Changing a nanobody against a ParE-like toxin

The starting design is a 112-residue nanobody with no reliably predicted way of sitting on its target, so none of its contacts can be assigned. The target is a ParE-like toxin domain protein from a type II toxin-antitoxin system of Bacillota. All structures and binding changes here come from computer prediction, not from measurement.

Target sequence: MNRQVPLKLEILPRAKRFFKSIRRDKELSQKFQKQIKNLQLNPSLGTLKSGDLGGVFSMDIRHNKVEYELAYCVEQLEDGKILLIILAGTRENFYNELKTYMKTTTRLKRH

Starting nanobody: EVQLVESGGGLVQAGGSLRLSCVASGITVRTAVLAWYRQPPGNERDWVATIWRSLTFYADSVKGRFTVSRDNAKNTLYLQMNSLEPEDTATYYCWDNPRRIWGQGTLVTVSS

The two are predicted to dock like this:
């Protein structure tokens, strides 16, 4: 049985900034890394959002009594599918920040 | 409200084939995120396959043998299972994201 090929991964700048900010917390970093690897195989593990966030999935990650959020989507490009990590951070104001980021980032706009 | 109703399970010999159906109401299968899970006797539910828009995803254990598909006109999700093995014996469930609603399941028994 051939192994399923994982989705290609792209991480947007604000999400990269968050991952850099937690680098010294090895356990938290490993939790995010493991979940992203799982999402590359099955993006339906998160919850599909509705309304203004239609087409975006989110996943909760709990660490040391803090709730973290991970927002992502899947894009079909001509040369393959990608898992696009949009934003990661703590739960406080996360979805308002996500809505704003999606409206303002050039990666999610057509040129 | 969302309802999911599975059918098509039964007893089959190893190497055989079955097609499971999941008839949906309260959602549109064309745009939904739908998945098949299975629960072997005495075990936890395991993910099998997911379909969303034009995208399909499979667990390593079933890739190449199982195919998930849908019929938008009948609002129905399918799981075609080929080359069945005794390890595929389980109750198979249809599942909807984001409501995380399960159907009642359909039993597949694969005899050696």
């Amino acid at each position: 049985m051939n192994r399923q090929v994982p989705l290609k991964l792209e991480i947007l700048p604000r999400a990269k900034r968050f991952f850099k900010s937690i680098r010294r917390d090895k356990e938290l970093s490993q939790k995010f890394q493991k979940q992203i690897k799982n999402l590359q195989l099955n993006p339906s593990l998160g919850t599909l959002k509705s309304g203004d966030l239609g087409g975006v999935f989110s996943m909760d990650i709990r660490h040391n009594k803090v709730e973290y959020e991970l927002a992502y989507c899947v894009e079909q490009l001509e040369d393959g599918k990608i898992l696009l990590i949009i934003l990661a951070g703590t739960r406080e104001n996360f979805y308002n920040e996500l809505k704003t980021y999606m409206k303002t980032t050039t990666r999610l706009k057509r040129h | 409200e969302v309802q999911l109703v599975e059918s098509g399970g039964g007893l089959v010999q190893a190497g055989g084939s079955l097609r499971l159906s999941c008839v949906a109401s309260g959602i549109t299968v064309r745009t939904a995120v739908l998945a098949w899970y299975r629960q072997p006797p005495g075990n936890e539910r395991d993910w099998v396959a997911t379909i969303w828009r034009s995208l399909t995803f499979y667990a390593d254990s079933v890739k190449g043998r199982f195919t998930v598909s849908r019929d938008n006109a009948k609002n129905t999700l399918y799981l075609q299972m080929n080359s069945l093995e005794p390890e595929d014996t389980a109750t198979y469930y249809c599942w909807d994201n984001p409501r995380r609603i399960w159907g009642q399941g359909t039993l597949v028994t694969v005899s050696s």

Residues are numbered sequentially along each chain, not by an antibody scheme. Changes are always in the nanobody, mostly in its binding loops, CDR1, CDR2 and CDR3. Each candidate is made from, and compared with, the best design so far, called the working design.

1. Problem: Leu55 in CDR2 has no known partner on the target. What does Leu55Tyr, which brings an aromatic ring and a hydroxyl, do? Solution: The candidate is expected to be a weaker binder. Its placement is also uncertain, so no contact explains the loss, and the starting design stays.

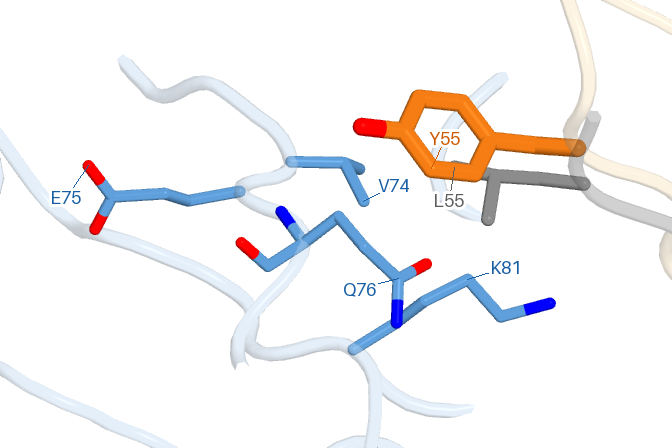
Leu55Tyr with target Val74, Glu75, Gln76 and Lys81, showing the old side chain in gray, the new one in orange and target residues in blue. Here and below, any dashes link polar atoms that lie close in one sampled model; the description keeps to bonds found in a majority of the models.

2. Problem: Neither Trp52 in CDR2 nor Pro98 in CDR3 has assigned contacts. How does Trp52Tyr/Pro98Thr fare, with a smaller aromatic and a less constrained backbone? Solution: The modelled interaction gets weaker, and the pair is dropped. No dependable pose emerges, and the two effects cannot be separated.

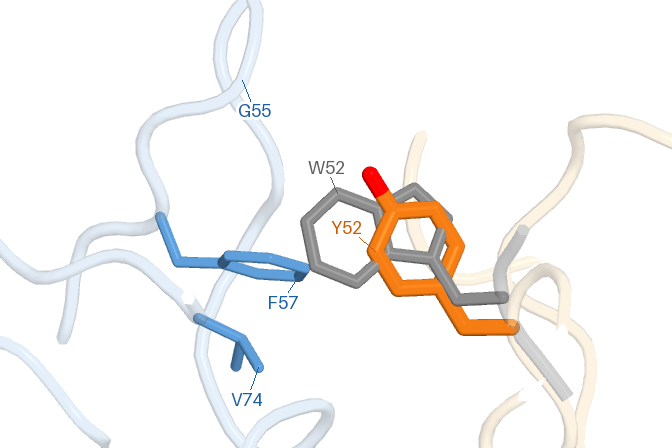
Trp52Tyr with target Gly55, Phe57 and Val74.

3. Problem: Pro98, still without a known partner, has a ring that restricts the CDR3 backbone. What happens when Pro98Asn replaces it with a polar amide? Solution: A weaker binder is predicted. Asparagine can form hydrogen bonds, but the model finds no trustworthy arrangement that shows any.

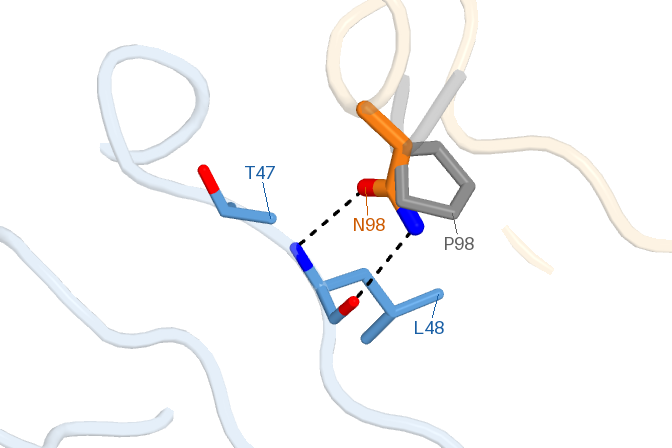
Pro98Asn with target Thr47 and Leu48.

4. Problem: Leu55Ile keeps this unplaced CDR2 residue hydrophobic and the same size, but moves its branch nearer the backbone. Does that matter? Solution: It does, and the modelled interaction weakens. With the docking unresolved, the cause is unknown.

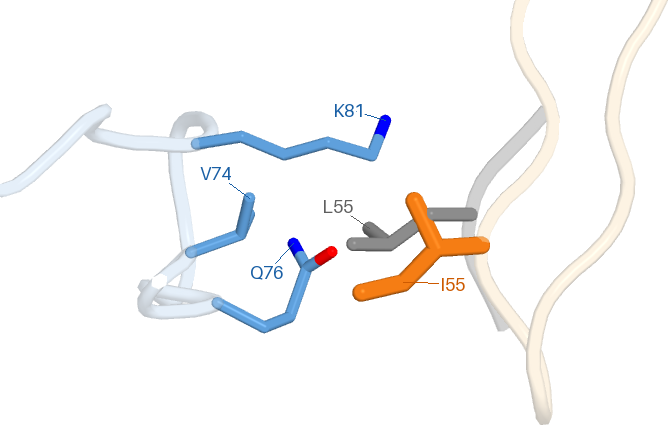
Leu55Ile with target Val74, Gln76 and Lys81.

5. Problem: Arg100 in CDR3 is long and positively charged, with no established contact. What comes of making it a neutral aromatic through Arg100Tyr? Solution: Binding is expected to be weaker, so arginine stays. Its charge or hydrogen-bonding ability may matter, though no reliable structure supports that here.

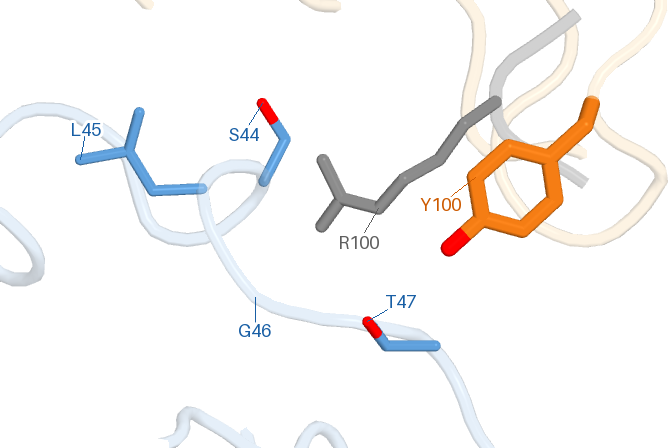
Arg100Tyr with target Ser44, Leu45, Gly46 and Thr47.

6. Problem: Tyr58Asn/Trp95Asn turns two aromatics of unknown role, in CDR2 and CDR3, into small amides. Which way does the prediction move? Solution: It moves toward weaker binding, again without a settled pose. Aromatic rings can support a nanobody's own fold as well as an interface, and either change could be responsible.

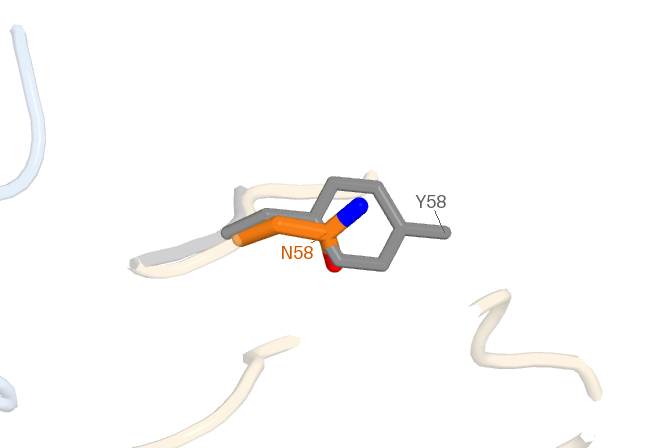
Tyr58Asn, with the old binder laid onto the new pose and no target residue near enough to draw.

7. Problem: Nanobody Phe57 and Tyr58 are CDR2 neighbours whose partners are undetermined. What does Phe57Tyr/Tyr58Arg do by adding a hydroxyl to one and a charge to the other? Solution: This candidate is expected to bind more weakly. The complex remains too uncertain to attribute that to either residue.

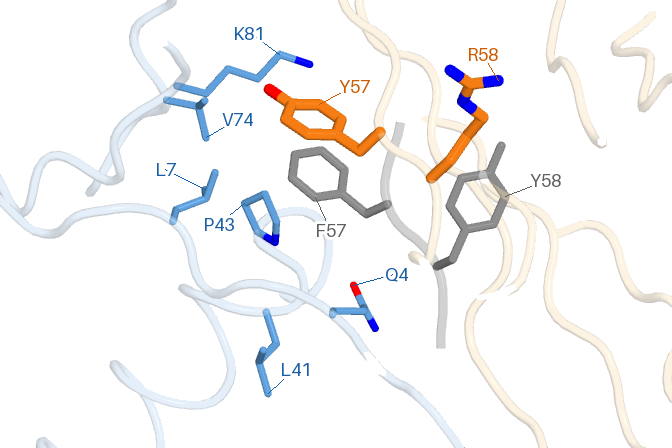
Phe57Tyr/Tyr58Arg with target Gln4, Leu7, Leu41, Pro43, Val74 and Lys81.

8. Problem: Pro98Tyr puts a large aromatic side chain at a CDR3 position with no mapped contacts. How does the design respond? Solution: The modelled interaction gets weaker. As with asparagine here, there is no credible pose from which to read a reason, and proline stays.

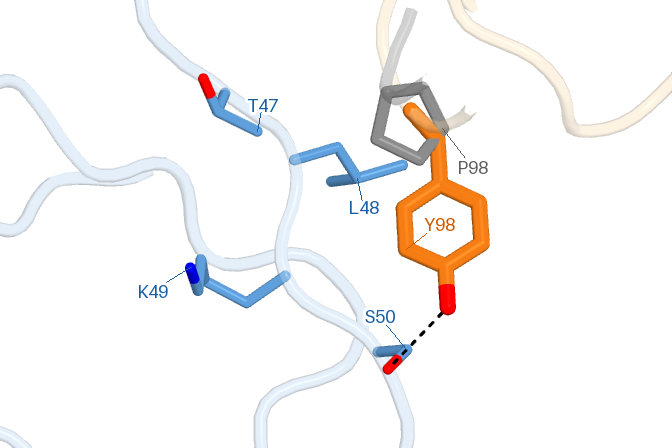
Pro98Tyr with target Thr47, Leu48, Lys49 and Ser50.

9. Problem: Trp95 sits at the base of CDR3, and what it touches is unclear. What follows from shrinking it with Trp95Ser? Solution: The result is expected to be a weaker binder, still without a firm placement. Both candidates that remove this tryptophan lose ground, which suggests its bulk is useful, perhaps in supporting the loop.

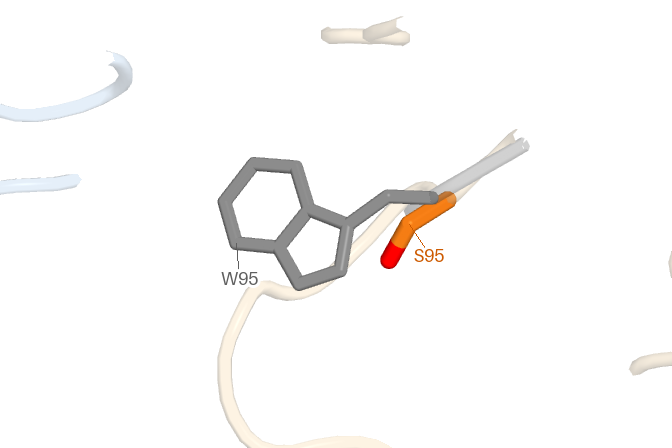
Trp95Ser, with the old binder laid onto the new pose and no target residue within drawing range.

10. Problem: Phe57Leu/Tyr58Met keeps two unplaced CDR2 residues hydrophobic but removes their rings. What is the effect? Solution: Predicted binding weakens. Flexible aliphatic chains may be poor substitutes for flat rings, but the paired changes and the uncertain docking leave that a guess.

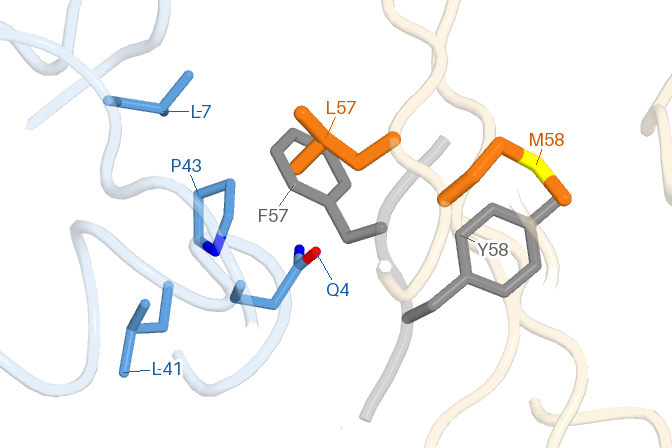
Phe57Leu/Tyr58Met with target Gln4, Leu7, Leu41 and Pro43.

11. Problem: Phe57Val changes only the first of those rings, whose contacts are unknown, to a short branched side chain. How does it compare? Solution: The modelled interaction is weaker and the pose unresolved. This time the loss belongs to nanobody position 57 alone.

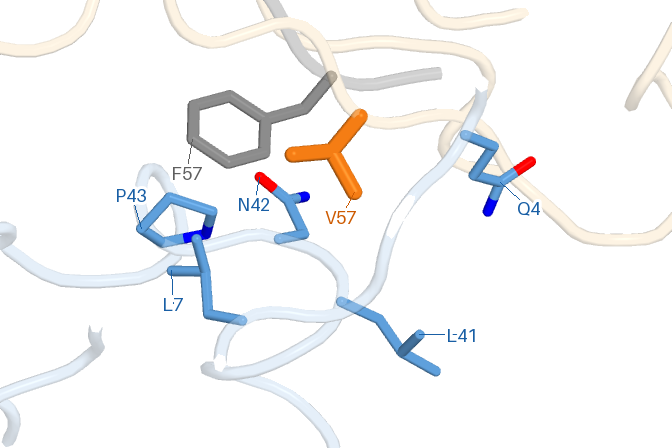
Phe57Val with target Gln4, Leu7, Leu41, Asn42 and Pro43.

12. Problem: Phe57Gly removes that same unplaced side chain entirely and frees the backbone. What does this do? Solution: A weaker binder is again expected, with no usable contacts. Every candidate that replaces this phenylalanine has fallen behind, hinting that a plain aromatic ring suits the position.

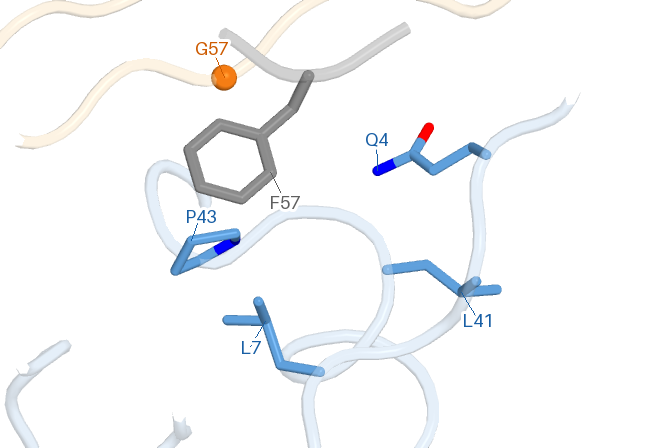
Phe57Gly with target Gln4, Leu7, Leu41 and Pro43.

13. Problem: Val33 in CDR1 has no assigned contacts. What happens when Val33Ala trims it to a single methyl group? Solution: The modelled interaction gets much stronger, and this candidate becomes the working design. The nanobody now has a well-defined pose, in which Ala33 only grazes target Leu48. So light a contact hardly explains the gain. More likely, valine's extra bulk keeps the surrounding loops from settling against the target.

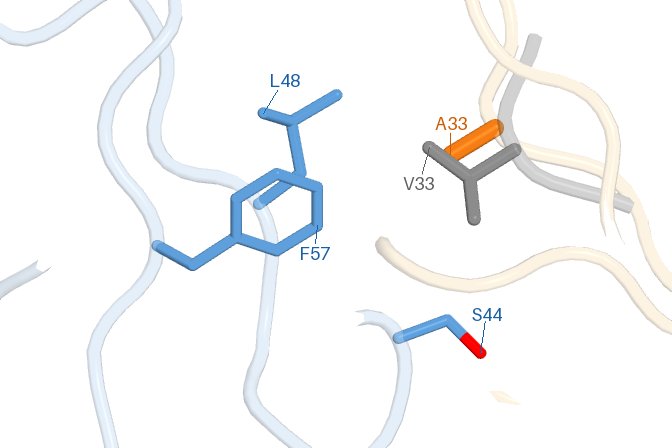
Val33Ala with target Ser44, Leu48 and Phe57.

14. Problem: In the working design, Trp52 of CDR2 rests against target Leu48, Gly55 and Phe57. What does Trp52Tyr do on its own? Solution: The candidate is expected to be a much stronger binder, and the change joins Val33Ala in the working design. Tyr52 keeps target Leu48 and Phe57 but loses Gly55. Elsewhere, Ala33 now packs against target Phe57, nanobody Thr50 hydrogen-bonds to target Asn42, and nanobody Phe57 meets target Gln4. The smaller ring probably lets the surfaces fit more closely while still covering the hydrophobic patch. The same change was part of the weaker candidate 2, which also had Val33 and Thr98, so its value may depend on context.

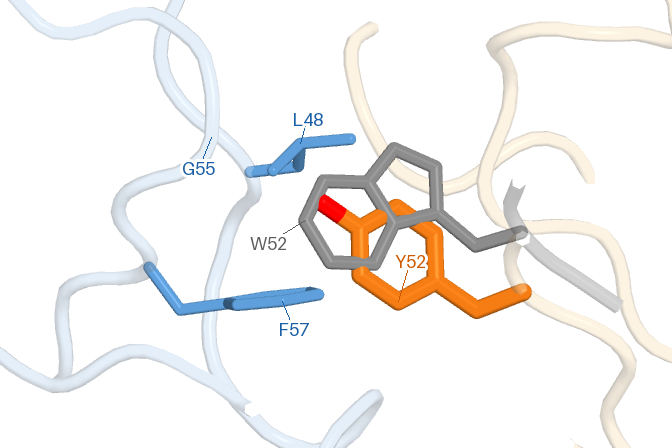
Trp52Tyr with target Leu48, Gly55 and Phe57.

15. Problem: Arg100 in CDR3 now hydrogen-bonds to target Thr47 and to the backbone of target Gly46. What does the hydrophobic replacement Arg100Leu do? Solution: The modelled interaction gets far weaker, the pose becomes unreliable, and the change is discarded. Leucine's side chain cannot form either bond. Together with the earlier tyrosine result, this suggests that the target loop suits arginine's long reach and charged hydrogen-bond donors.

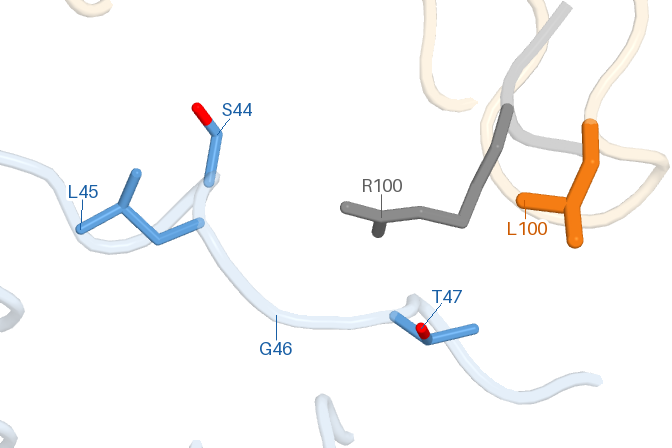
Arg100Leu with target Ser44, Leu45, Gly46 and Thr47.

16. Problem: Thr50 in CDR2 hydrogen-bonds to target Asn42 and Ser44, and also packs against that serine, which lies in a helix. How does another small polar residue do, in Thr50Asn? Solution: This is expected to be a much weaker binder, with no dependable placement, so threonine stays. Polarity alone seems insufficient. Asparagine holds its polar atoms farther from the backbone and lacks the methyl group, which probably spoils a close fit.

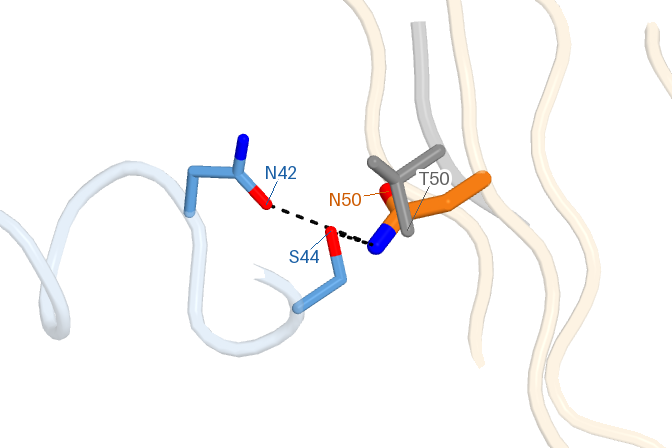
Thr50Asn with target Asn42 and Ser44.

17. Problem: In CDR1, Thr31 lightly brushes target Leu48, while Ala33 lies against target Phe57. What does Thr31Asn/Ala33Ile do, with an amide at one site and more hydrophobic bulk at the other? Solution: Predicted binding falls sharply, the defined pose is lost, and neither change is kept. Crowding by isoleucine would agree with the earlier advantage of alanine over valine, but a contribution from Asn31 cannot be excluded.

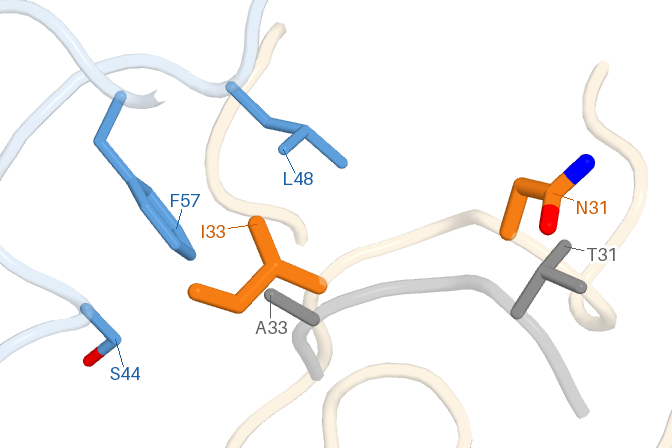
Thr31Asn/Ala33Ile with target Ser44, Leu48 and Phe57.

18. Problem: Leu55 in CDR2 lies against target Val74 and Lys81, both in strands, and Pro98 in CDR3 against target Leu48. What comes of Leu55Phe/Pro98Thr? Solution: The modelled interaction gets stronger, and both changes enter the working design. Phe55 keeps the old contacts and extends to target Glu75 and Gln76. Thr98 still packs against target Leu48 and adds a hydrogen bond to its backbone. Ala33 also packs against that leucine, while the bonds from Thr50 to target Asn42 and from Arg100 to target Gly46 disappear. Wider coverage and the new bond may outweigh those losses, but neither change can be credited alone. Earlier losses at these positions all arose in the poorly placed starting design, so they may not carry over.

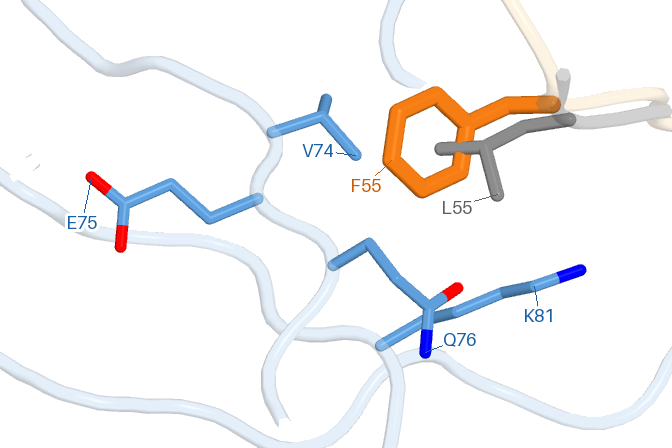
Leu55Phe with target Val74, Glu75, Gln76 and Lys81.

The best design overall carries Val33Ala/Trp52Tyr/Leu55Phe/Pro98Thr. It has a confidently predicted interface and is expected to be a much stronger binder than the start.

Final nanobody: EVQLVESGGGLVQAGGSLRLSCVASGITVRTAALAWYRQPPGNERDWVATIYRSFTFYADSVKGRFTVSRDNAKNTLYLQMNSLEPEDTATYYCWDNTRRIWGQGTLVTVSS

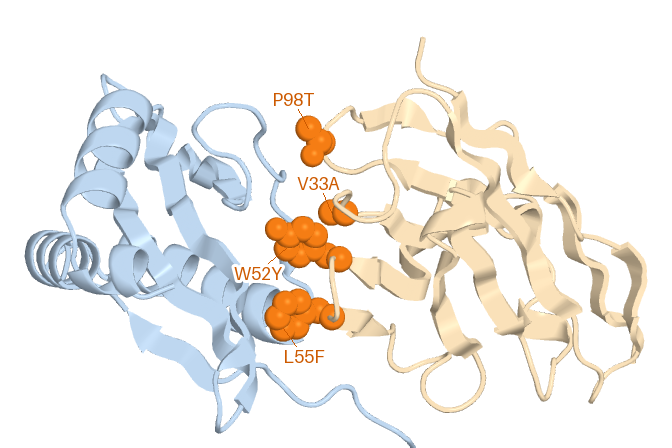
The whole final complex, with the target in pale blue, the nanobody in pale orange and the side chains that differ from the start as orange spheres.

What does this target want from a binder? The predictions favor a close fit over the hydrophobic patch of target Leu48 and Phe57, with a very small residue, alanine, at nanobody position 33 and tyrosine rather than tryptophan at 52. These choices bring the largest modelled gains.

They also favor aromatic cover nearby. Nanobody Phe55 spans target Val74, Glu75, Gln76 and Lys81, although its benefit is seen only together with Thr98. Nanobody Phe57 lies on target Gln4, Leu7 and Pro43, and Tyr58 makes a backbone hydrogen bond to that glutamine. From the framework, Trp47 meets target Asn42, and Lys63 meets target Arg3 and Gln4.

Along the target's stretch from Ser44 to Leu48, the predictions favor well-placed hydrogen-bonding groups. Nanobody Thr50 bonds to Ser44, Arg100 to Thr47, and Thr98 to the Leu48 backbone. Nanobody Asn97, never varied, bonds to the backbone of Ser44, Gly46 and Leu48.

The clearest things to avoid, by these predictions, are extra bulk at nanobody position 33, asparagine at 50 and leucine in place of Arg100. Replacing nanobody Phe57 or Trp95 also looks unfavorable, though that evidence comes from designs whose placement is uncertain.